# Antibody substitutions against PRTRC system protein C

The target is PRTRC system protein C from Tenacibaculum sp. MAR_2009_124, possibly a single domain of it.

Target sequence: MKIDQIKRNFCFVNGSEKITLDDINPTLSNEDILNHFSNLYPELTTAKIVDLGFVDGENKIEFRTIAGTKG

Starting antibody Fv, with heavy (H:) and light (L:) chains each numbered sequentially: VH: EVKLVESGGGLVQPGGSLSLSCAASGFTFEFYPFTWVRQPPGKALEWLALIRTKPQGDTTEYSASVKGRFTISRDNSQSILYLQMNALRAEDSATYYCTRIDPQSVQENYWGQGTTLTVSS VL: DIQMTQSPASLSVSVGETVTITCRATKNINAFVAWYQQKQGRSPQLLVYAANILTDGVPSRFSGSGSGTQFSLRINSLQSEDFGNYYCQHTHKMRMTFGGGTKLEIK

Modelled complex:
């Protein structure tokens, strides 16, 4: 059975590159997802969670680093 | 297909050195982190070292058990991962695996078949 | 410095039974536990990540659960191909600590 669920789309900017991150577990909060990826991307440890709202049926969420706030 | 092939294992005396290689193919090597994990015969898996991606500056992490003796490195142009092992001890005898970390799950989801190191006097 | 204590160390069961393997972390690791299967003579294979997300291609008789400090891997309707070693793992600050393993023997 397909259930229409709101999908989350995560990203962060690393220099000039935008890195897309999967919603690896839909039951996890945005903070949990951030913490998960901060294990691989240390620059996310101090990132802010910015909810950019719905775009094309997905909830777009950006993890904003200090470096990313300049670009 | 993603493929990882370890080589360089063998027999070494205590105090010796050996370098392991992991040849990678089927993906864009420089965008993936890698680890080395070992398993002594009949014993548990033990993580040893990690190297991050080229965009992350090839930064490294080591377990306490090998820090100072082992060096993980990568040749991004050749798609080869290395483990330089110095001051080898009998407890370093194990099968050594290279792994590719999936950037989404942040887990070792591709493993080579392993290469075996025996350290004996 | 997070340790993973895995139990039982070994388990001898019959085909068709349901088994549960547990893993305890010394600190809260939220849901960041993976489970691996290693069959004799082979490399480990990832079964579950993020506590309860089944890796593509893994049979649905496998499931993971837990959060915080206690985690479980459950195998329903055990099949003869399920024997081998099972390991839990966490990735706190990329210190990918494995549990001590569980040897699953089929009677």
């Amino acid at each position: 059975m397909k259930i229409d669920q709101i999908k989350r789309n995560f990203c962060f900017v690393n220099g000039s590159e935008k890195i897309t991150l999967d919603d690896i577990n839909p039951t996890l909060s945005n903070e949990d997802i951030l913490n998960h990826f901060s294990n691989l991307y240390p620059e996310l440890t101090t990132a802010k969670i910015v909810d950019l709202g719905f775009v094309d049926g997905e909830n777009k969420i950006e993890f904003r680093t200090i470096a990313g706030t300049k670009g | 297909e993603v493929k990882l092939v370890e080589s360089g294992g063998g027999l070494v005396q205590p105090g010796g050195s050996l370098s392991l290689s992991c040849a990678a193919s089927g993906f864009t090597f420089e965008f993936y982190p890698f680890t080395w994990v070992r398993q002594p015969p009949g014993k548990a898996l033990e993580w040893l070292a990690l190297i991050r991606t080229k965009p992350q500056g090839d930064t490294t992490e080591y377990s306490a058990s090998v820090k100072g003796r082992f060096t993980i490195s990568r040749d991004n142009s050749q798609s080869i991962l290395y483990l330089q092992m110095n001051a080898l001890r009998a407890e370093d005898s194990a099968t050594y695996y290279c792994t590719r970390i999936d950037p989404q799950s942040v887990q070792e989801n591709y493993w080579g078949q392993g290469t075996t190191l025996t350290v004996s006097s | 410095d997070i340790q993973m204590t895995q139990s039982p160390a070994s388990l001898s069961v019959s085909v068709g039974e349901t088994v549960t393997i547990t893993c305890r972390a010394t600190k809260n690791i939220n849901a960041f536990v993976a489970w691996y299967q290693q069959k004799q003579g082979r490399s480990p294979q990832l079964l579950v990540y993020a506590a309860n997300i089944l890796t593509d291609g893994v049979p649905s008789r496998f499931s993971g659960s837990g959060s915080g400090t206690q985690f479980s891997l459950r195998i329903n309707s055990l099949q003869s191909e399920d024997f081998g070693n099972y390991y839990c793992q966490h990735t706190h600050k990329m210190r990918m600590t494995f549990g001590g393993g569980t040897k699953l023997e089929i009677k």

Nothing here comes from an assay; all structures and effects on binding are computed predictions.

## Step 1: H:Q104->F

Problem: H:Q104 in CDR-H3 hydrogen-bonds to the backbone of target T20 and D22, packs against L21 and D22, and bonds through its own backbone to H36. Would phenylalanine give a firmer predicted hold?

Solution: No, a far weaker one, with no reliable pose. The ring probably fails because it cannot supply glutamine's side-chain hydrogen bonds. The starting design stays.

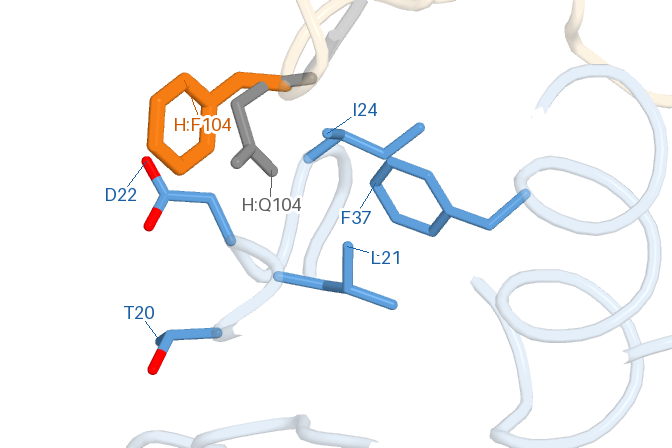
H:Q104->F near target T20, L21 and D22, with the old side chain gray, the new one orange and target residues blue. Dashes in these pictures mark polar contacts in a single prediction; the text counts only contacts that most of the models share.

## Step 2: H:Q104->F, H:S105->T, L:Y49->W, L:I53->V

Problem: Besides H:Q104's contacts, neighboring H:S105 grazes target H36, framework L:Y49 grazes I24, and L:I53 in CDR-L2 rests on N25. Is there a predicted penalty for replacing all four?

Solution: Yes, a large one, and the pose is uncertain. H:Q104->F alone could explain it, so the others cannot be judged. None is kept.

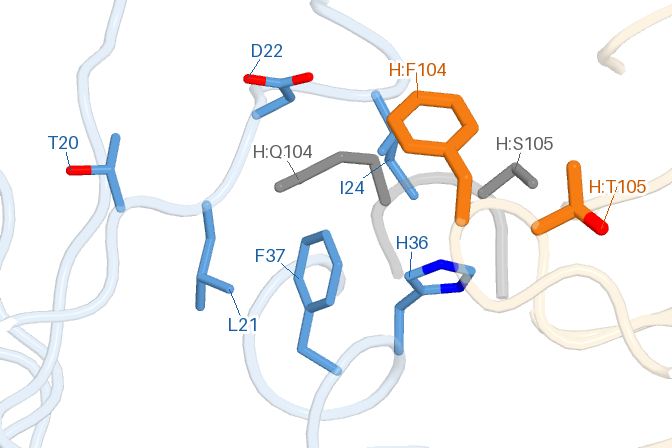
H:Q104->F and H:S105->T near target D22, I24 and H36.

## Step 3: L:F32->S, L:M94->Y

Problem: L:F32 in CDR-L1 lies against target N35 and H36, and L:M94 in CDR-L3 against N39 and L40. Is this variant a stronger predicted binder?

Solution: No, about equivalent, and it is not kept. Serine hydrogen-bonds to target N39 and tyrosine packs against N39 and P42, perhaps offsetting the lost packing.

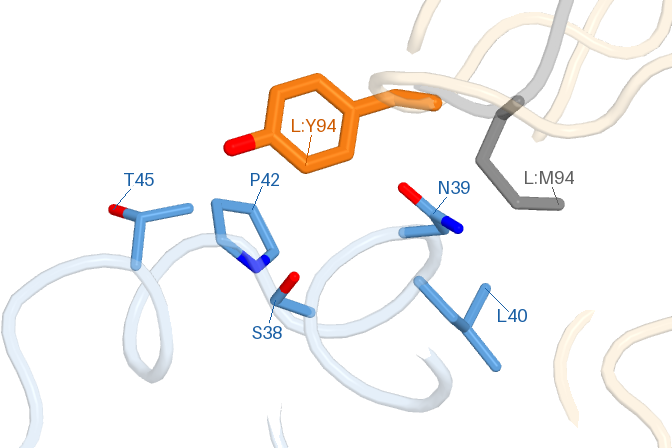
L:M94->Y near target N39, L40 and P42.

## Step 4: H:P103->A

Problem: H:P103 in CDR-H3 only brushes target F37, L40 and Y41. True or false: alanine here lowers predicted binding.

Solution: True, and no clear pose emerges. Such light contacts explain little; proline may instead hold the loop in shape. It stays.

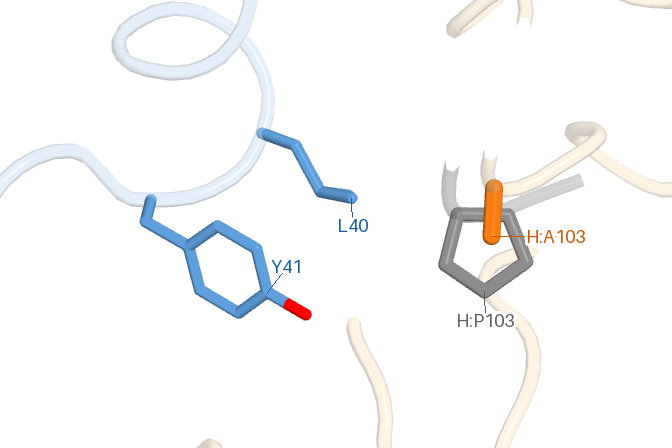
H:P103->A near target L40 and Y41.

## Step 5: H:Q104->K, H:S105->F, L:F32->T, L:M94->S

Problem: H:Q104 bonds to target T20 and D22, H:S105 grazes H36, and L:F32 and L:M94 cover helical N35, H36, N39 and L40. Would these substitutions tighten the modelled grip?

Solution: No, they loosen it and leave the pose unsettled. Shrinking both light-chain residues may cost helix packing, but no single cause is isolated. All are dropped.

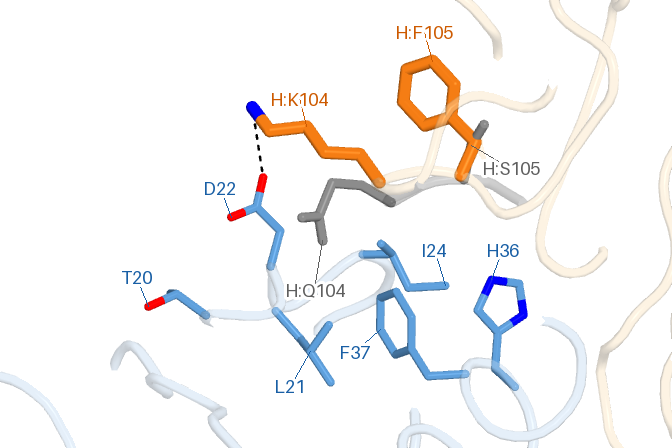
H:Q104->K and H:S105->F near target T20, D22 and H36.

## Step 6: H:S105->N, L:T91->S

Problem: H:S105 just reaches target H36, and L:T91 in CDR-L3 just reaches N39. Does this pair carry a predicted penalty?

Solution: Yes, and the pose becomes unreliable. These faint contacts do not explain the loss. Neither is kept.

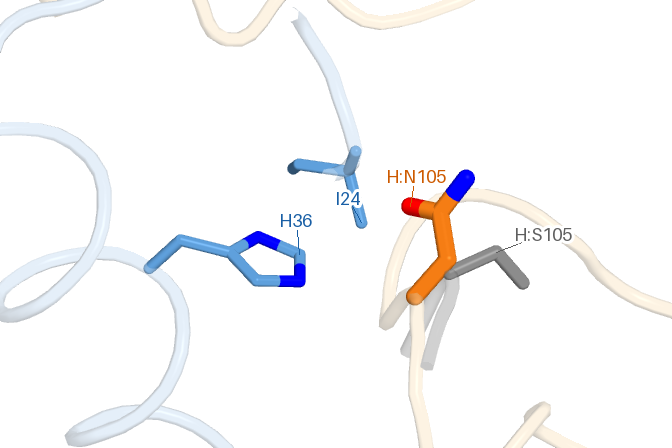
H:S105->N near target I24 and H36.

## Step 7: H:P33->A, H:R52->I

Problem: H:P33 in CDR-H1 sits against target L40, and H:R52 in CDR-H2 against P42. Is the variant predicted to bind more strongly than the best design so far?

Solution: No, more weakly, without a settled pose. The shorter side chains may fall short of the helix end. Both are dropped.

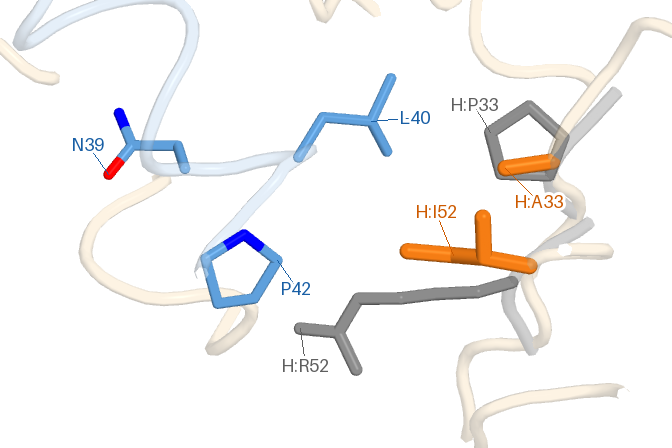
H:R52->I and H:P33->A near target N39, L40 and P42.

## Step 8: L:F32->P, L:Y49->F, L:N52->P, L:I53->L

Problem: L:F32 packs against target N35 and H36, and L:Y49 grazes I24. In CDR-L2, L:N52 hydrogen-bonds to N25, which L:I53 also touches. True or false: predicted binding falls.

Solution: True, and the pose is doubtful. The prolines may distort their loops, and L:P52 cannot make asparagine's hydrogen bond. None is kept.

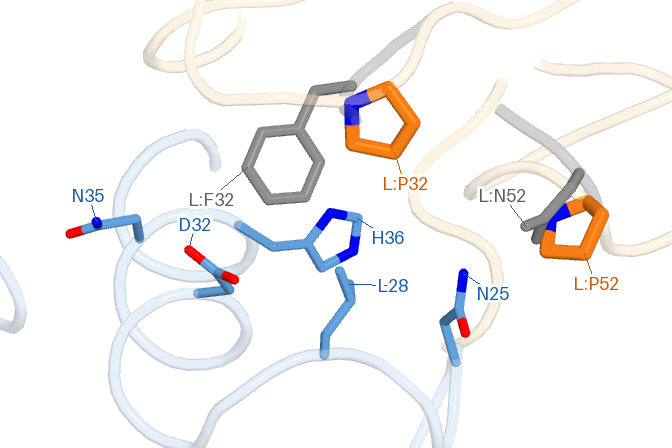
L:F32->P and L:N52->P near target N25, N35 and H36, with the variant laid onto the earlier design's pose.

## Step 9: L:A31->L

Problem: L:A31 in CDR-L1 makes faint contact with target L28. Would leucine be expected to hold the target more firmly?

Solution: Yes, and this becomes the best design so far. Leucine packs against target N25 and L28, probably covering loop surface that alanine cannot reach. Elsewhere, H:R52 gains a hydrogen bond to the backbone of target N39 and H:P103 a backbone bond to Y41. H:Q104 loses some contact with D22 and H36, and acidic H:D102 nears the like-charged D22.

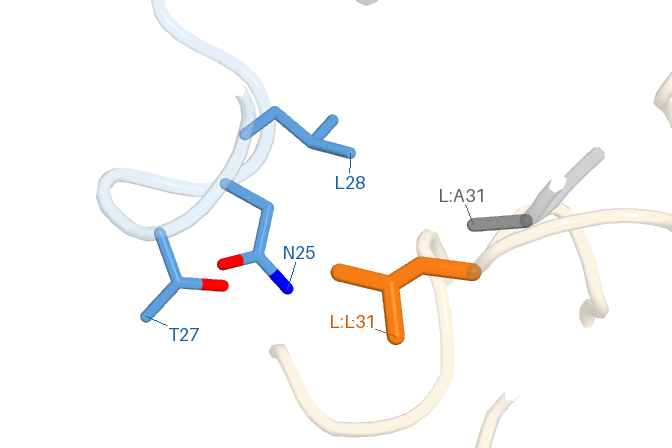
L:A31->L near target N25, T27 and L28.

## Step 10: H:S105->I

Problem: H:S105 now bonds through its backbone to target H36. Any predicted penalty from isoleucine?

Solution: None, and no bonus either, so serine stays. Isoleucine keeps that bond and packs against target D22 and I24, while H:D102 leaves D22. Losing H:P103's bond to target Y41 may cancel these gains.

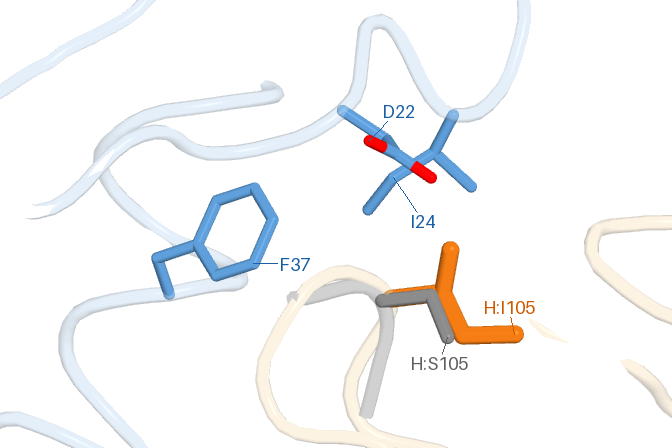
H:S105->I near target D22, I24 and F37.

## Step 11: H:Q56->M, H:Q104->I, H:V106->N, L:N52->Q

Problem: H:Q56 in CDR-H2 hydrogen-bonds to the backbone of target L40, H:Q104 to T20 and D22, and L:N52 to N25. H:V106 in CDR-H3 packs against H36, F37 and L40. Is this variant a stronger predicted binder?

Solution: No, far weaker, with no dependable pose. Likely causes are two hydrogen-bonding amides turning nonpolar and a polar group facing a hydrophobic patch. All are dropped.

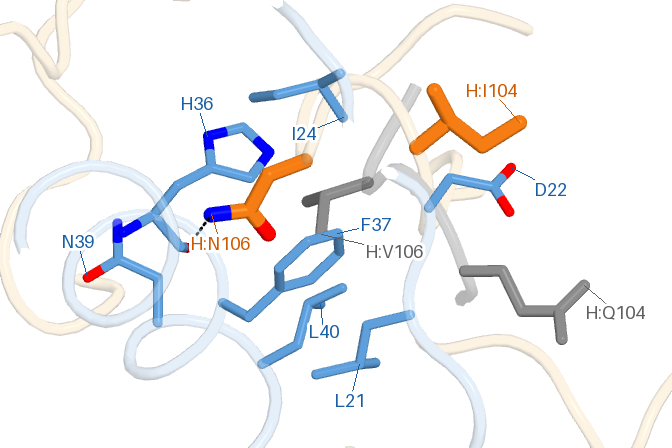
H:V106->N and H:Q104->I near target D22, F37 and L40.

## Step 12: H:Q104->K, H:Q107->R

Problem: H:Q104 hydrogen-bonds to target T20 and pairs backbone to backbone with D22; H:Q107, also in CDR-H3, skims H36. True or false: these substitutions weaken predicted binding.

Solution: False; it improves, and both carry forward. Lysine still bonds to target T20 and keeps the backbone pairing, while arginine brushes D22. Positive charge plausibly suits this acidic spot, though neither substitution earns sole credit. Lysine also appears in step 5, so that loss may stem from its companions.

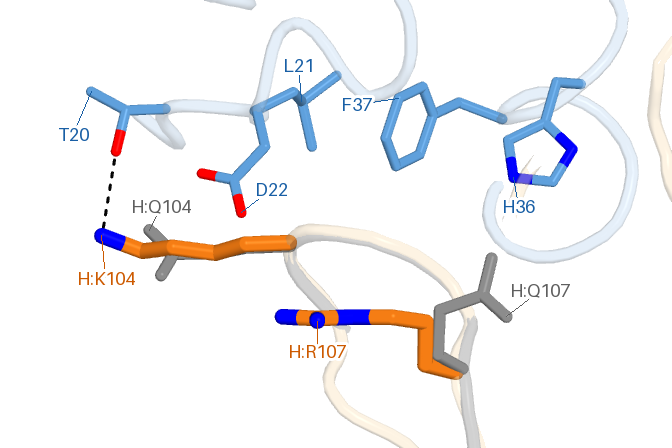
H:Q104->K and H:Q107->R near target T20, D22 and H36.

## Step 13: H:P103->F, H:V106->H, L:A50->N, L:M94->L

Problem: H:P103 bonds through its backbone to target Y41, as L:A50 in CDR-L2 does to N25. H:V106 lies against H36, F37 and L40, and L:M94 against N39. Would the variant hold on more firmly in the prediction?

Solution: No, far less firmly, and its pose is unresolved. Bulkier residues may crowd the interface, and losing proline may loosen CDR-H3. None is kept.

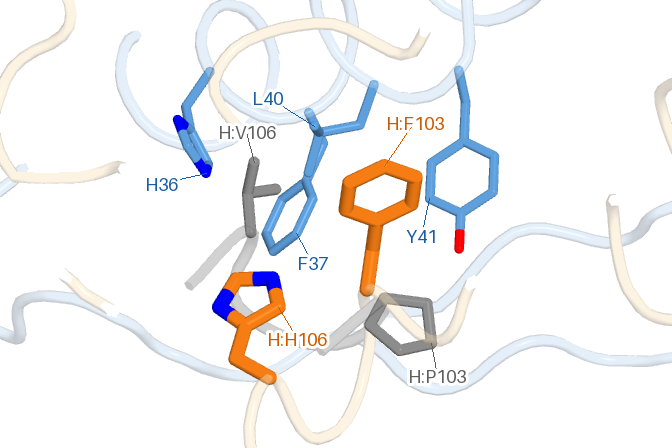
H:P103->F and H:V106->H near target F37, L40 and Y41.

## Step 14: H:F31->D, H:V106->P, L:H92->F, L:K93->D

Problem: H:V106 packs against target H36, F37 and L40, and L:K93 in CDR-L3 grazes N39. Neighboring L:H92 and CDR-H1's H:F31 have no steady contact. Any predicted penalty here?

Solution: None; it is a bonus, and all four carry forward. H:P106 packs against target I24, and L:F92 bonds through its backbone to N39. H:D31 and L:D93 still make little or no contact. H:K104 gains packing against target I19 and L21, and H:P103 against Y41. H:P33 and H:R52 lose contacts with L40, and H:D102 leaves D22. A reseated CDR-H3 may explain the gain, but no substitution is isolated.

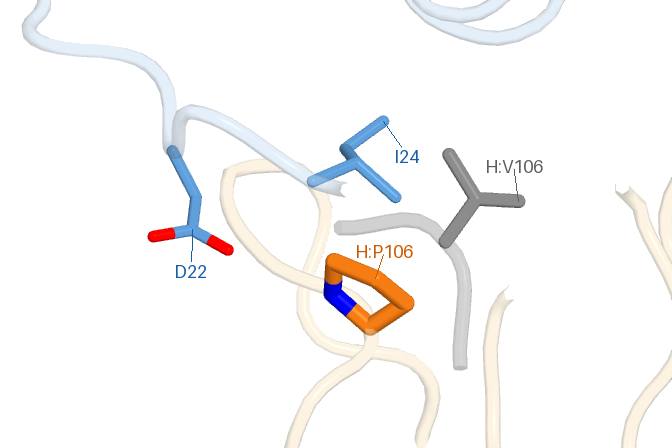
H:V106->P near target D22 and I24, with the old binder laid onto the new pose.

## Step 15: H:R52->G, H:P55->E, H:S105->A, L:Y49->F

Problem: H:R52 hydrogen-bonds to the backbone of target N39, and H:S105 now bonds to D22. H:P55 in CDR-H2 skims N14, and L:Y49 skims D22 and I24. Does the variant beat the best design so far in predicted binding?

Solution: No, it is far weaker and lacks a trustworthy pose. Removing two hydrogen-bonding side chains is the likely cost. All are dropped.

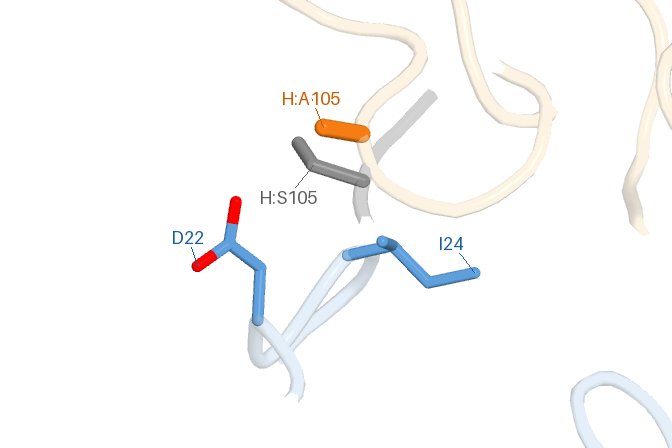
H:S105->A near target D22 and I24.

## Step 16: H:P55->A, L:M96->Y

Problem: H:P55 skims target N14, while L:M96 in CDR-L3 has no steady contact. True or false: predicted binding drops.

Solution: False; it is about the same, and neither is kept. Alanine makes no lasting contact and tyrosine merely grazes target L40, so both positions seem peripheral.

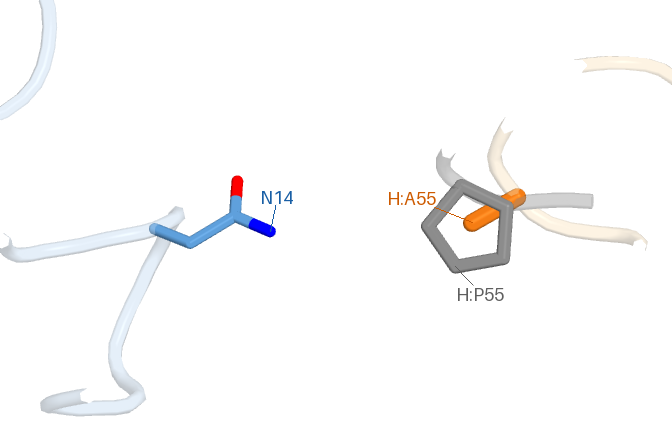
H:P55->A near target N14.

## Step 17: H:R52->V, H:P103->I, L:F32->Y, L:F92->R

Problem: H:R52 and L:F92's backbone both hydrogen-bond to target N39. H:P103 packs against Y41, and L:F32 against L28 and H36. Would these substitutions firm up the predicted hold?

Solution: No, they weaken it greatly and leave no convincing pose. Losing arginine's bond and proline's rigidity may both contribute. None is kept.

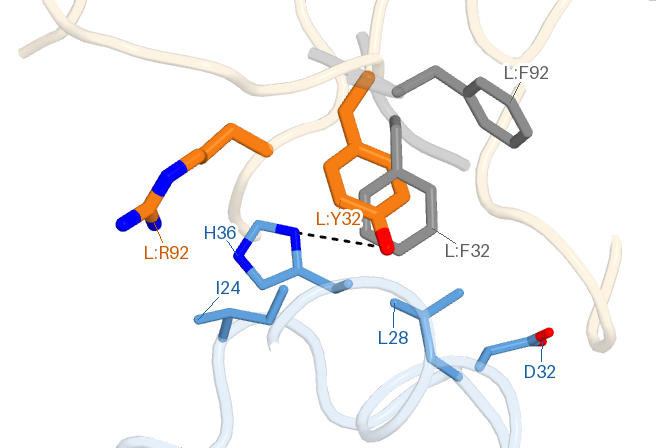
L:F32->Y and L:F92->R near target L28, D32 and H36.

## The final design

The design from step 14 is the overall best, with far better predicted binding than the start and a confidently modelled interface. It carries H:F31->D, H:Q104->K, H:V106->P, H:Q107->R, L:A31->L, L:H92->F and L:K93->D.

Final sequence: VH: EVKLVESGGGLVQPGGSLSLSCAASGFTFEDYPFTWVRQPPGKALEWLALIRTKPQGDTTEYSASVKGRFTISRDNSQSILYLQMNALRAEDSATYYCTRIDPKSPRENYWGQGTTLTVSS VL: DIQMTQSPASLSVSVGETVTITCRATKNINLFVAWYQQKQGRSPQLLVYAANILTDGVPSRFSGSGSGTQFSLRINSLQSEDFGNYYCQHTFDMRMTFGGGTKLEIK

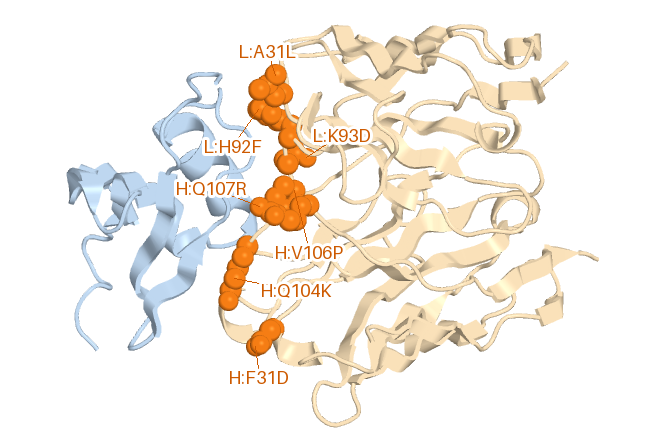
The final complex, with the target pale blue, the binder pale orange and side chains that differ from the start as orange spheres.

## What this target wants

Around target I19 to I24, the predictions favor a CDR-H3 that combines positive charge, hydrogen bonding and rigidity. H:K104 lies against I19 and L21 and pairs with D22's backbone, H:S105 hydrogen-bonds to D22, and H:R107 forms a salt bridge with it. H:P106 and H:P103 pack against I24 and Y41.

At the target's N25 to L28 loop, they favor a larger hydrophobic residue, L:L31, beside L:F32 and L:I53, with L:N52 and L:A50's backbone bonding to N25.

Along the target helix, they favor polar side chains: H:R52 and H:Q56 reach the backbone of N39 and L40, and L:N30 bonds to D32. L:F92's backbone and L:M94's packing complete the hold on N39.

The predictions argue against phenylalanine at H:104 and against replacing H:P103. Every variant with a nonpolar H:104 or without H:R52 also fares worse, though most of these change several residues at once.